# Designing an antibody Fv against GrpE

The target is the nucleotide exchange factor GrpE from Actinomycetes, possibly a single domain of it (residues unprefixed): MLTETGAPAETGLLKRERKTLVETCIYVRDRATSKAIADRLAWALNEVGVVEDRPAGEPFDTARHEAGGTTPTADGRLAGTIAAVEISGYTDRGQVLRAPVVTVYQGDAR

The starting Fv (heavy chain H:, light chain L:, each numbered sequentially): VH: QVQLQQPGAELVKPGASVKLSCKASGYTFNLADSNWVKQRPGQGLEWIGNIITVFGEIHYNEKFKNKATLTVDTSSSTAYMQLSSLTSDDSAVYYCANEVSGLLYWGQGTLVTVSA VL: DIVMTQAAPSVPVTPGESVSISCRSSKSVLFVFNNNRLYWFLQRPGQSPQLLIYRASNRASGVPDRFSGSGSGTAFTLRISRVEAEDVGVYYCLQSVMIPYTFGAGTKLELK

In silico complex, binder last:
Amino acid sequence: MLTETGAPAETGLLKRERKTLVETCIYVRDRATSKAIADRLAWALNEVGVVEDRPAGEPFDTARHEAGGTTPTADGRLAGTIAAVEISGYTDRGQVLRAPVVTVYQGDAR
Amino acid sequence: QVQLQQPGAELVKPGASVKLSCKASGYTFNLADSNWVKQRPGQGLEWIGNIITVFGEIHYNEKFKNKATLTVDTSSSTAYMQLSSLTSDDSAVYYCANEVSGLLYWGQGTLVTVSA
Amino acid sequence: DIVMTQAAPSVPVTPGESVSISCRSSKSVLFVFNNNRLYWFLQRPGQSPQLLIYRASNRASGVPDRFSGSGSGTAFTLRISRVEAEDVGVYYCLQSVMIPYTFGAGTKLELK
Repeated sequence: MLTETGAPAETGLLKRERKTLVETCIYVRDRATSKAIADRLAWALNEVGVVEDRPAGEPFDTARHEAGGTTPTADGRLAGTIAAVEISGYTDRGQVLRAPVVTVYQGDAR
Repeated sequence: QVQLQQPGAELVKPGASVKLSCKASGYTFNLADSNWVKQRPGQGLEWIGNIITVFGEIHYNEKFKNKATLTVDTSSSTAYMQLSSLTSDDSAVYYCANEVSGLLYWGQGTLVTVSA
Repeated sequence: DIVMTQAAPSVPVTPGESVSISCRSSKSVLFVFNNNRLYWFLQRPGQSPQLLIYRASNRASGVPDRFSGSGSGTAFTLRISRVEAEDVGVYYCLQSVMIPYTFGAGTKLELK
């Protein structure tokens, strides 16, 4: 049996507690209308290894992103790129917690 | 034990305002998100908005943002919704629903009748 | 806005049968840590809604084990095994992942 610093029961409790705090911070971050509150939460999450994913301007990738909608564009160079992030994604030390939900530019059909 | 107390009915005149209450007990009010839901007779449920009580962040369904005003009084553990400029379309049952630890608890609803 | 679709407005059932009620969302309701922020409620005639299922699959306290929820992301099912007369009412799904929160239109469970 491991010592108190590596004991499986204590490690399991610490993981549950961290999970609760991370989930709560993301819940509030998603709903915050104050930029200061939102930025502070994102900063705190990042300090513990939970990195926000807001891929505006990147190519849309069905393996990494969820499409929440489209918006038309006359600029063909924008078609298929991410116009806006509707909901942030998050990774926790490389593990995907949630894919971002994004609005994708759709080219004009002419 | 979580309980949400709402008055049973309010009879109001067109053009007036009404302030509906939802008194919580059996849990720490600051830990709940207070939601309001409309149900017209024989119809489905429609989310009006909420307050995330710990921040005081208020969110409205765009449909109701010029109709409803949400407030809380943490000292009395009571959520309020004021409905303004009432018309017959506002006649409905209005529920409060509080989210506590991922669970959603419902009041019994207040029947608002808008009648000349 | 996330649109919640319950394709069947009503489902007739004989007591003792099992039934499934579906709910689909136009966008994922999956939150972090595999938390699908999806609820199922039963509204019996003349009553307020009663929570049955939260997080897509967890029964609320006091809800009989004949009720079960399944699904993830955008497709969800409420199953009621051995339906009883007291199960009559309208079943609603609700998402709470994205503001505004949205309900399905409801599925009425009726005895044949």

Nothing here was measured: every structure and every effect on binding is a model's prediction.

## CDR-L1 and the target helix

Q: Could L:Phe31Met/L:Met98Gln cost the binder some of its grip?

A: Yes, the predicted grip loosens. L:Phe31 in CDR-L1 lay against helix residues Glu23, Ile26 and Tyr27, and L:Met98 in CDR-L3 against Ile87. Neither replacement holds a steady contact, and the binder shifts. Losing either nonpolar contact could be responsible.

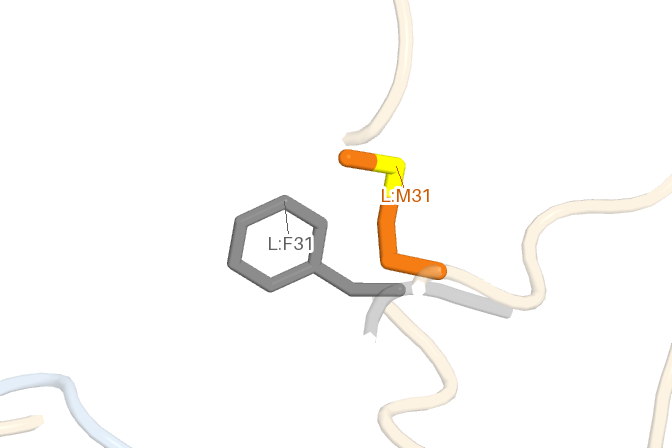
L:Phe31Met, with the old binder laid onto the new pose and no target residue near enough to draw; close-ups show old side chains gray, new ones orange and the target blue. In every panel, a dashed line is a polar contact in that particular model; the discussion ignores those that don't recur across predictions.

Q: What would you expect from L:Phe31Leu alone?

A: Expect weaker binding. The binder docks differently, with the leucine against Arg31 instead of Glu23, Ile26 and Tyr27. In this background, the ring apparently helps hold the pose.

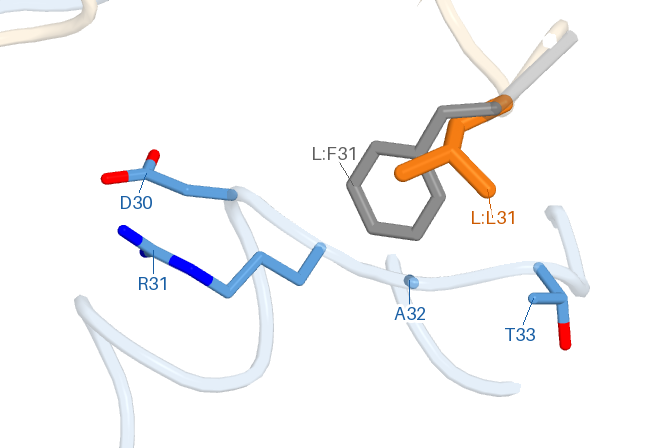
L:Phe31Leu near Asp30, Arg31, Ala32 and Thr33, with the old binder laid onto the new pose.

Q: Judge L:Val32Phe/L:Tyr101Ser: does binding drop?

A: Yes, predicted binding drops sharply, and no reliable pose emerges. L:Val32 nestled against Glu23, Ile26 and the target's Leu97, while L:Tyr101 in CDR-L3 hydrogen-bonded to Arg31. Phenylalanine may crowd the first site, and serine may fall short of the second.

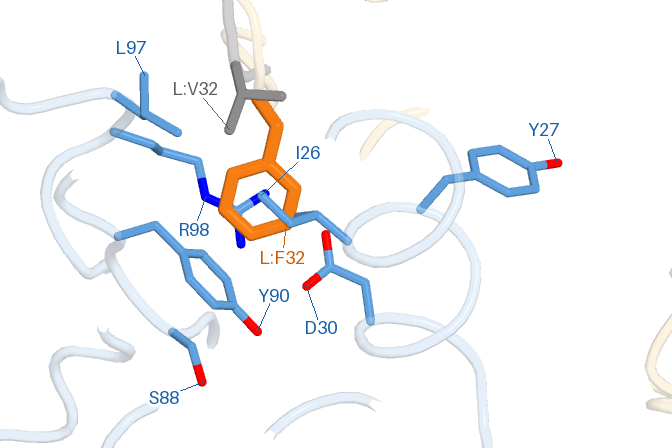
L:Val32Phe laid onto the earlier pose, near Ile26, Tyr27, Leu97 and Arg98.

Q: Could H:Ile52Glu/L:Val32Pro weaken the grip?

A: Yes, the predicted loss is large, and the model cannot place the binder with confidence. H:Ile52 in CDR-H2 rested against Arg31. Glutamate might seem a natural partner, but burying a charge is costly, and proline could distort CDR-L1 where valine met the helix.

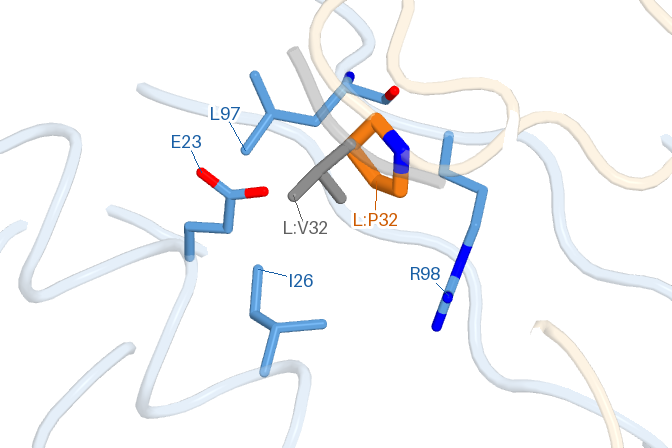
L:Val32Pro laid onto the earlier pose, near Glu23, Ile26, Leu97 and Arg98.

Q: What should H:Glu57Asn/L:Phe31Val do?

A: Expect much weaker binding, with no dependable pose. H:Glu57 in CDR-H2 lay along target loop residues Ala32 and Thr33, hydrogen-bonding to Thr33's backbone and side chain. Both replacements are shorter, so the loop and helix contacts may fail together.

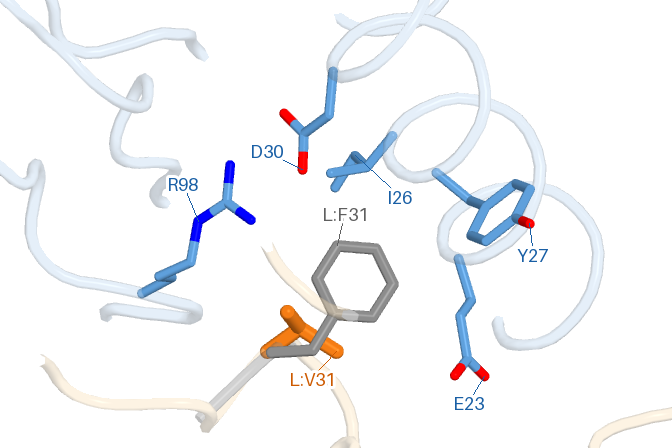
L:Phe31Val laid onto the earlier pose, near Glu23, Ile26 and Tyr27.

Q: Judge H:Glu57Leu/L:Phe31Leu: does binding fall?

A: Yes, it falls in the prediction. H:Leu57 cannot make glutamate's hydrogen bonds and loses steady contact, while L:Leu31 moves to Arg31, Ala32 and Thr33 in a changed pose. Since L:Phe31Leu alone already did harm, the heavy-chain mutation's share is unclear.

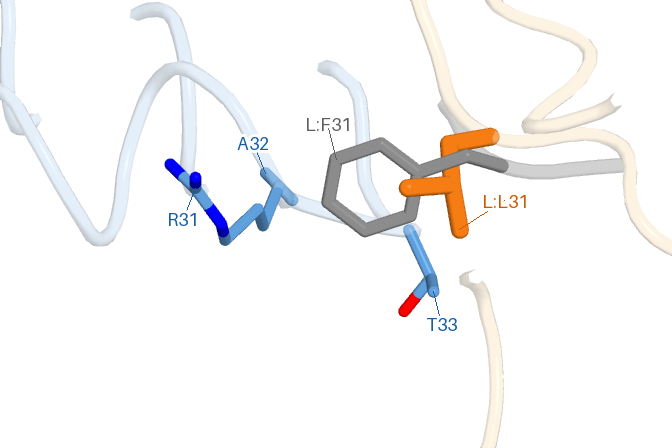
L:Phe31Leu near Arg31, Ala32 and Thr33, with the old binder laid onto the new pose.

Q: Could H:Glu57Ser/L:Ser28Lys cost some grip?

A: No, the predicted grip stays about as before. H:Ser57 gives up the bonds to Thr33 and merely brushes that loop. In CDR-L1, L:Lys28 forms a salt bridge with Glu66, which serine only grazed. Gain and loss may cancel, and the starting sequence remains the working design.

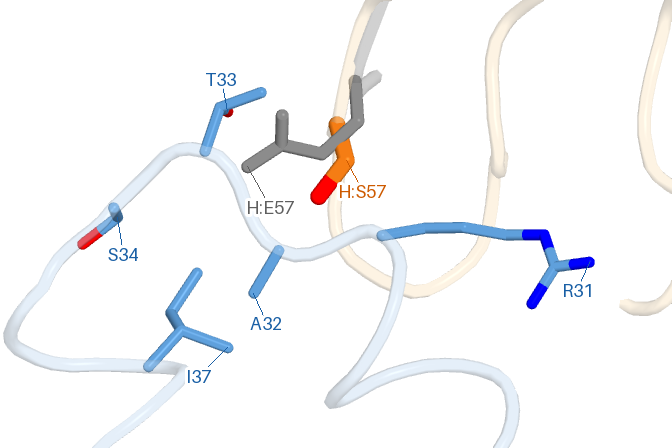
H:Glu57Ser beside Arg31, Ala32, Thr33, Ser34 and Ile37.

## The light chain around Tyr27 and Arg31

Q: What would you expect from L:Tyr101Asp?

A: Expect stronger binding. A hydrogen bond to Arg31 becomes a salt bridge, and this charge pairing probably explains the gain. Elsewhere, H:Phe55 picks up Leu41 and H:Glu57 picks up Ile37, while H:Ile52 leaves Arg31 and the hydrogen bonds from H:Asp33 to Tyr27 and L:Lys27 to Gly68 disappear. This becomes the working design.

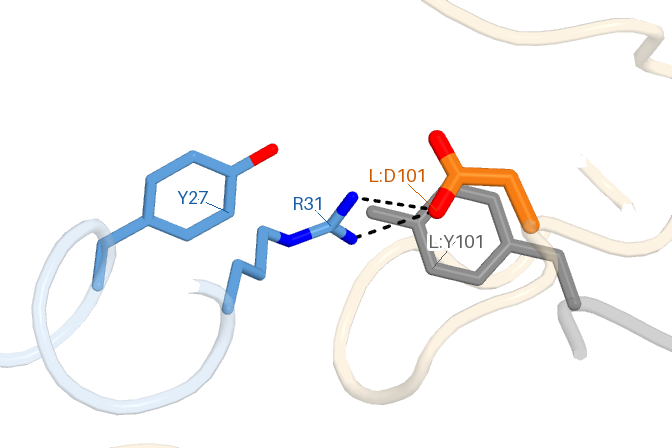
L:Tyr101Asp beside Tyr27 and Arg31.

Q: Judge L:Arg37Trp/L:Val97Trp: does binding drop?

A: Yes, predicted binding drops steeply, leaving no trustworthy pose. L:Arg37 in CDR-L1 lay against Tyr27, and L:Val97 in CDR-L3 skimmed Arg31. There may be too little room for one or both rigid indole rings.

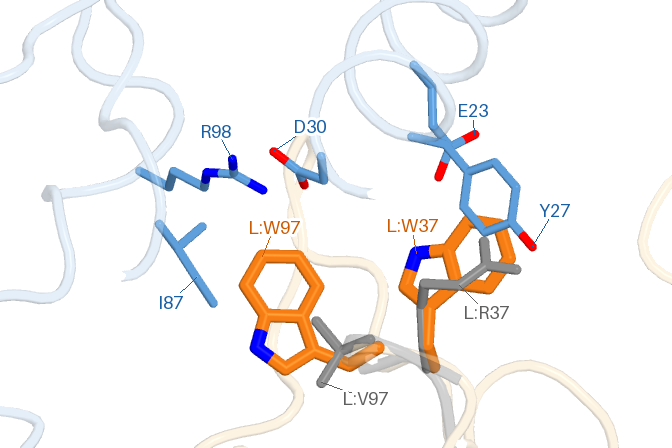
L:Arg37Trp/L:Val97Trp with Glu23, Tyr27, Asp30, Ile87 and Arg98.

Q: Could L:Ser28Gly/L:Arg37Thr loosen the grip?

A: Yes, the predicted grip loosens greatly. The pose changes, and neither position keeps a steady contact. Serine only grazed Glu66, so losing arginine's reach to Tyr27 seems the likelier cause, though glycine could also make the loop floppier.

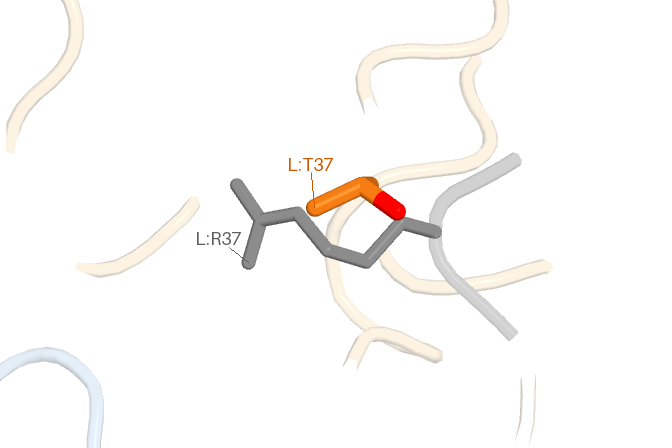
L:Arg37Thr, with the old binder laid onto the new pose and no target residue near enough to draw.

Q: What should L:Phe31Leu/L:Val97Leu do?

A: Expect stronger binding. This time L:Leu31 stays on Glu23, Ile26 and Tyr27, and a backbone hydrogen bond to Arg98 replaces the ring's contact there. L:Leu97 lightly touches Asp30, Arg31, Ile87 and Arg98. L:Asn35 settles against Glu23, while L:Val32 leaves Arg98.

The mutation that hurt in round 2 now has both L:Asp101 and L:Leu97 for company, and either might steady the pose. Both leucines enter the working design.

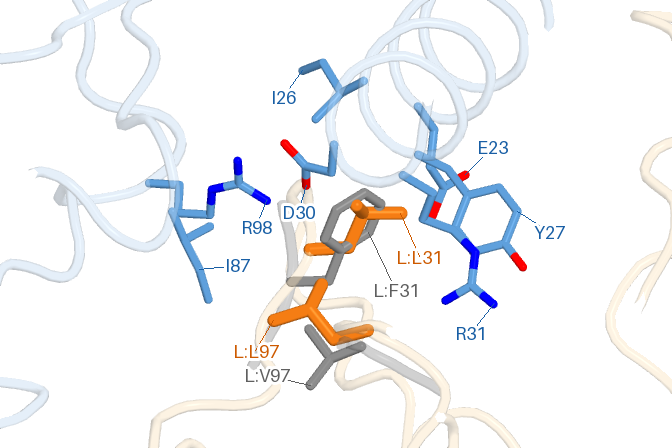
L:Phe31Leu/L:Val97Leu with Glu23, Ile26, Tyr27, Arg31, Ile87 and Arg98.

Q: Judge L:Lys27Arg/L:Arg37Tyr: does binding drop?

A: No, predicted binding holds about steady. L:Arg27 in CDR-L1 preserves the salt bridge with Glu86 and bonds to Gly68's backbone. L:Tyr37 keeps the Tyr27 contact and hydrogen-bonds to Glu23. CDR-L3 gains backbone bonds to Tyr27 and Arg31, but L:Leu31 loses its bond to Arg98. Extra contacts need not add up to an advantage, and neither mutation is kept.

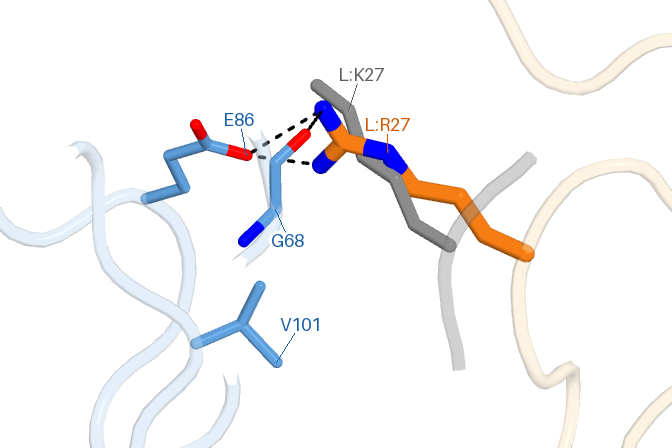
L:Lys27Arg beside Gly68, Glu86 and Val101.

Q: Could L:Arg55Tyr/L:Asp101Trp cost some grip?

A: Yes, the predicted grip is far looser. L:Arg55 in CDR-L2 formed a salt bridge with Glu23, and L:Asp101 with Arg31. The tyrosine finds no steady partner, and the tryptophan only grazes Tyr27. Losing these charge pairs probably outweighs the new contacts from H:Ile52 and L:Leu97 to Arg31.

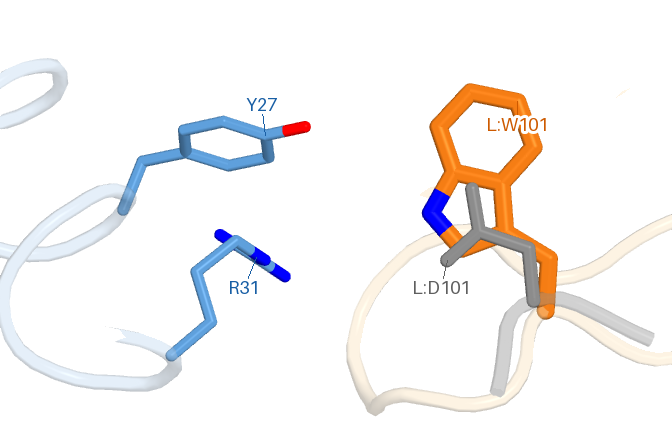
L:Asp101Trp beside Tyr27 and Arg31.

Q: What would you expect from H:Phe55Ile/L:Leu31His?

A: Expect weaker binding. H:Ile55 in CDR-H2 touches Ile37, whereas phenylalanine covered Val28. L:His31 keeps the helix contacts and hydrogen-bonds to Arg98 and Glu23's backbone. The contacts give no clear explanation, though uncovering Val28 or partly burying a polar ring could be costly.

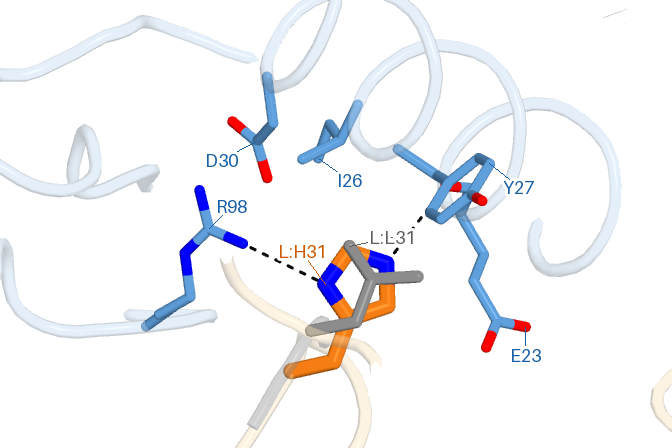
L:Leu31His with Glu23, Ile26, Tyr27, Asp30 and Arg98.

Q: Judge L:Arg37Trp/L:Asp101Ser: does binding fall?

A: Yes, predicted binding falls a long way. L:Trp37 keeps the Tyr27 contact and hydrogen-bonds to Glu23, so tryptophan can fit here. However, L:Ser101 loses the salt bridge with Arg31, the likelier cause. L:Leu31 also loses its backbone bond to Arg98, while L:Leu97 gains one to Arg31.

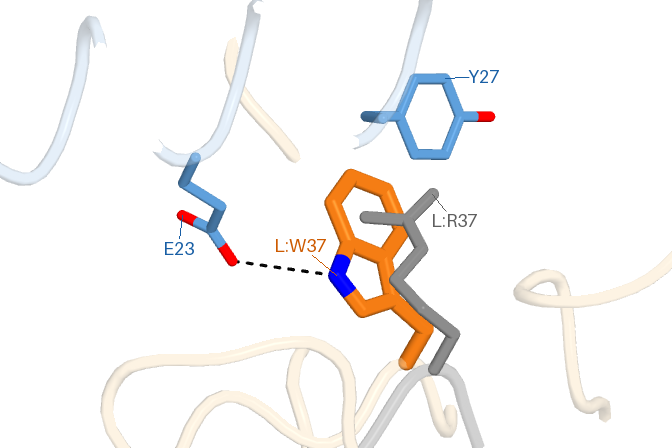
L:Arg37Trp beside Glu23 and Tyr27.

Q: Could L:Val32Trp/L:Leu97Tyr weaken the grip?

A: Yes, the predicted loss is severe, and no convincing pose is found. Large rings replace the valine against Glu23, Ile26 and the target's Leu97, and the leucine near Arg31 and Ile87. Crowding is plausible at either site. Every replacement of L:Val32 so far has fared badly, though always alongside another mutation.

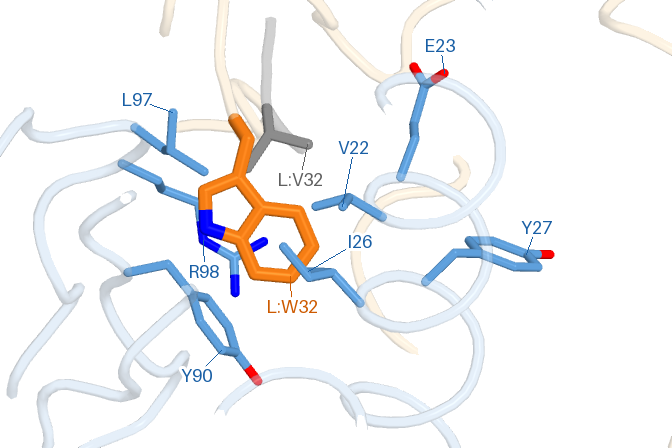
L:Val32Trp laid onto the earlier pose, near Val22, Glu23, Ile26, Tyr90 and Leu97.

## The heavy-chain loops

Q: What should H:Leu31Gly/H:Ile52Met do?

A: Expect stronger binding. H:Ile52, by now resting on Tyr27, gives way to a longer, flexible methionine that covers Val28 too, and L:Arg37 gains a hydrogen bond to Tyr27. Position H:31 in CDR-H1 has no steady contact before or after. Fuller nonpolar packing is a plausible cause, but glycine could act indirectly. Both join the working design.

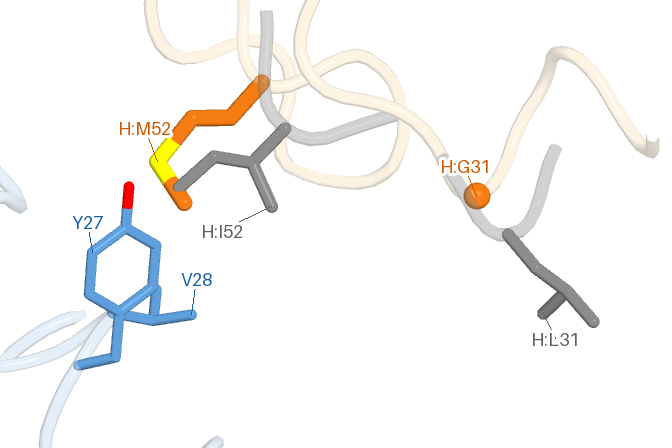
H:Leu31Gly/H:Ile52Met with Tyr27 and Val28.

Q: Judge H:Thr53Ile/H:Glu57Met: does binding drop?

A: No, it is predicted to stay about level. Position H:53 in CDR-H2 has no steady contact either way. H:Met57 gives up the Ile37 contact and the hydrogen bonds to Thr33 and Ser34, lying instead against Arg31 and Ala32, and H:Met52 also reaches Arg31. Packing may offset the lost bonds. The working design is unchanged.

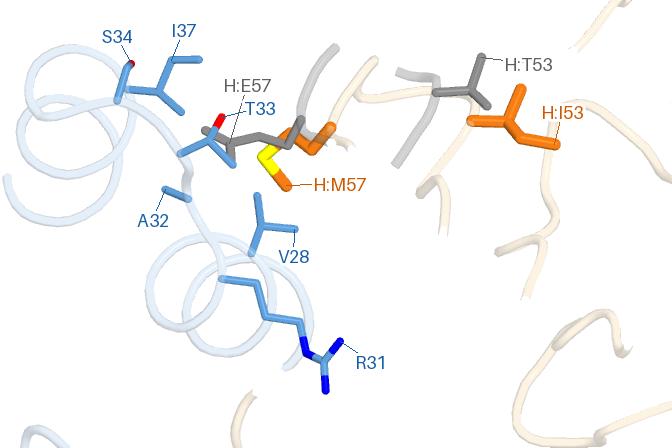
H:Thr53Ile/H:Glu57Met with Val28, Arg31, Ala32, Thr33, Ser34 and Ile37.

## The whole interface

The best design comes from round 17 and carries H:Leu31Gly/H:Ile52Met/L:Phe31Leu/L:Val97Leu/L:Tyr101Asp. It has a confidently modelled interface and is predicted to bind far better than the start.

Its sequence: VH: QVQLQQPGAELVKPGASVKLSCKASGYTFNGADSNWVKQRPGQGLEWIGNIMTVFGEIHYNEKFKNKATLTVDTSSSTAYMQLSSLTSDDSAVYYCANEVSGLLYWGQGTLVTVSA VL: DIVMTQAAPSVPVTPGESVSISCRSSKSVLLVFNNNRLYWFLQRPGQSPQLLIYRASNRASGVPDRFSGSGSGTAFTLRISRVEAEDVGVYYCLQSLMIPDTFGAGTKLELK

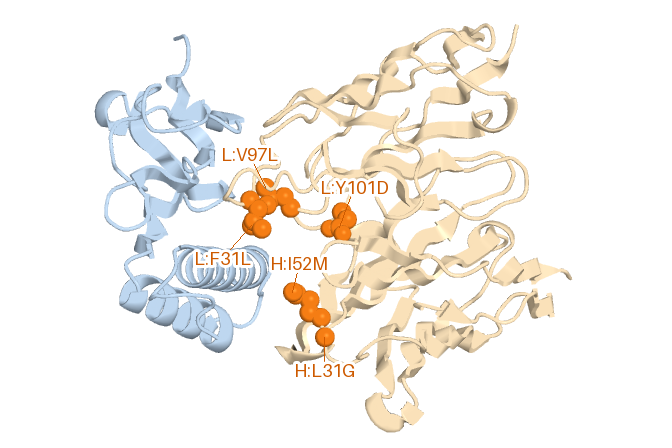
The final complex, with the target pale blue, the binder pale orange and side chains that differ from the start as orange spheres.

The predictions favor charge pairing along the target helix. The clearest case is aspartate at L:101 facing Arg31, the only gain traced to a single mutation. H:His59 and the backbone of L:Ser96 also hydrogen-bond to that residue. L:Arg55 and L:Asn35 meet Glu23, while lysine or arginine at L:27 pairs with Glu86 on a target strand.

They also favor nonpolar cover: L:Leu31, a compact L:Val32 and L:Phe33 over the surface around Glu23, Ile26 and the target's Leu97; H:Met52 on Tyr27 and Val28, with H:Phe55 also on Val28; and L:Leu97 and L:Met98 on Ile87. Position L:37 seems to need enough reach for Tyr27, as arginine and tyrosine have. H:Glu57 hydrogen-bonds to Thr33 and Ser34 but appears replaceable in some combinations.

The predictions argue against rings or proline at L:32, large aromatics at L:97, a short side chain at L:37, glutamate at H:52 and giving up the acid at L:101. These warnings come from paired mutations and remain tentative, and L:Phe31Leu shows that one mutation can fare differently as the rest of the binder changes.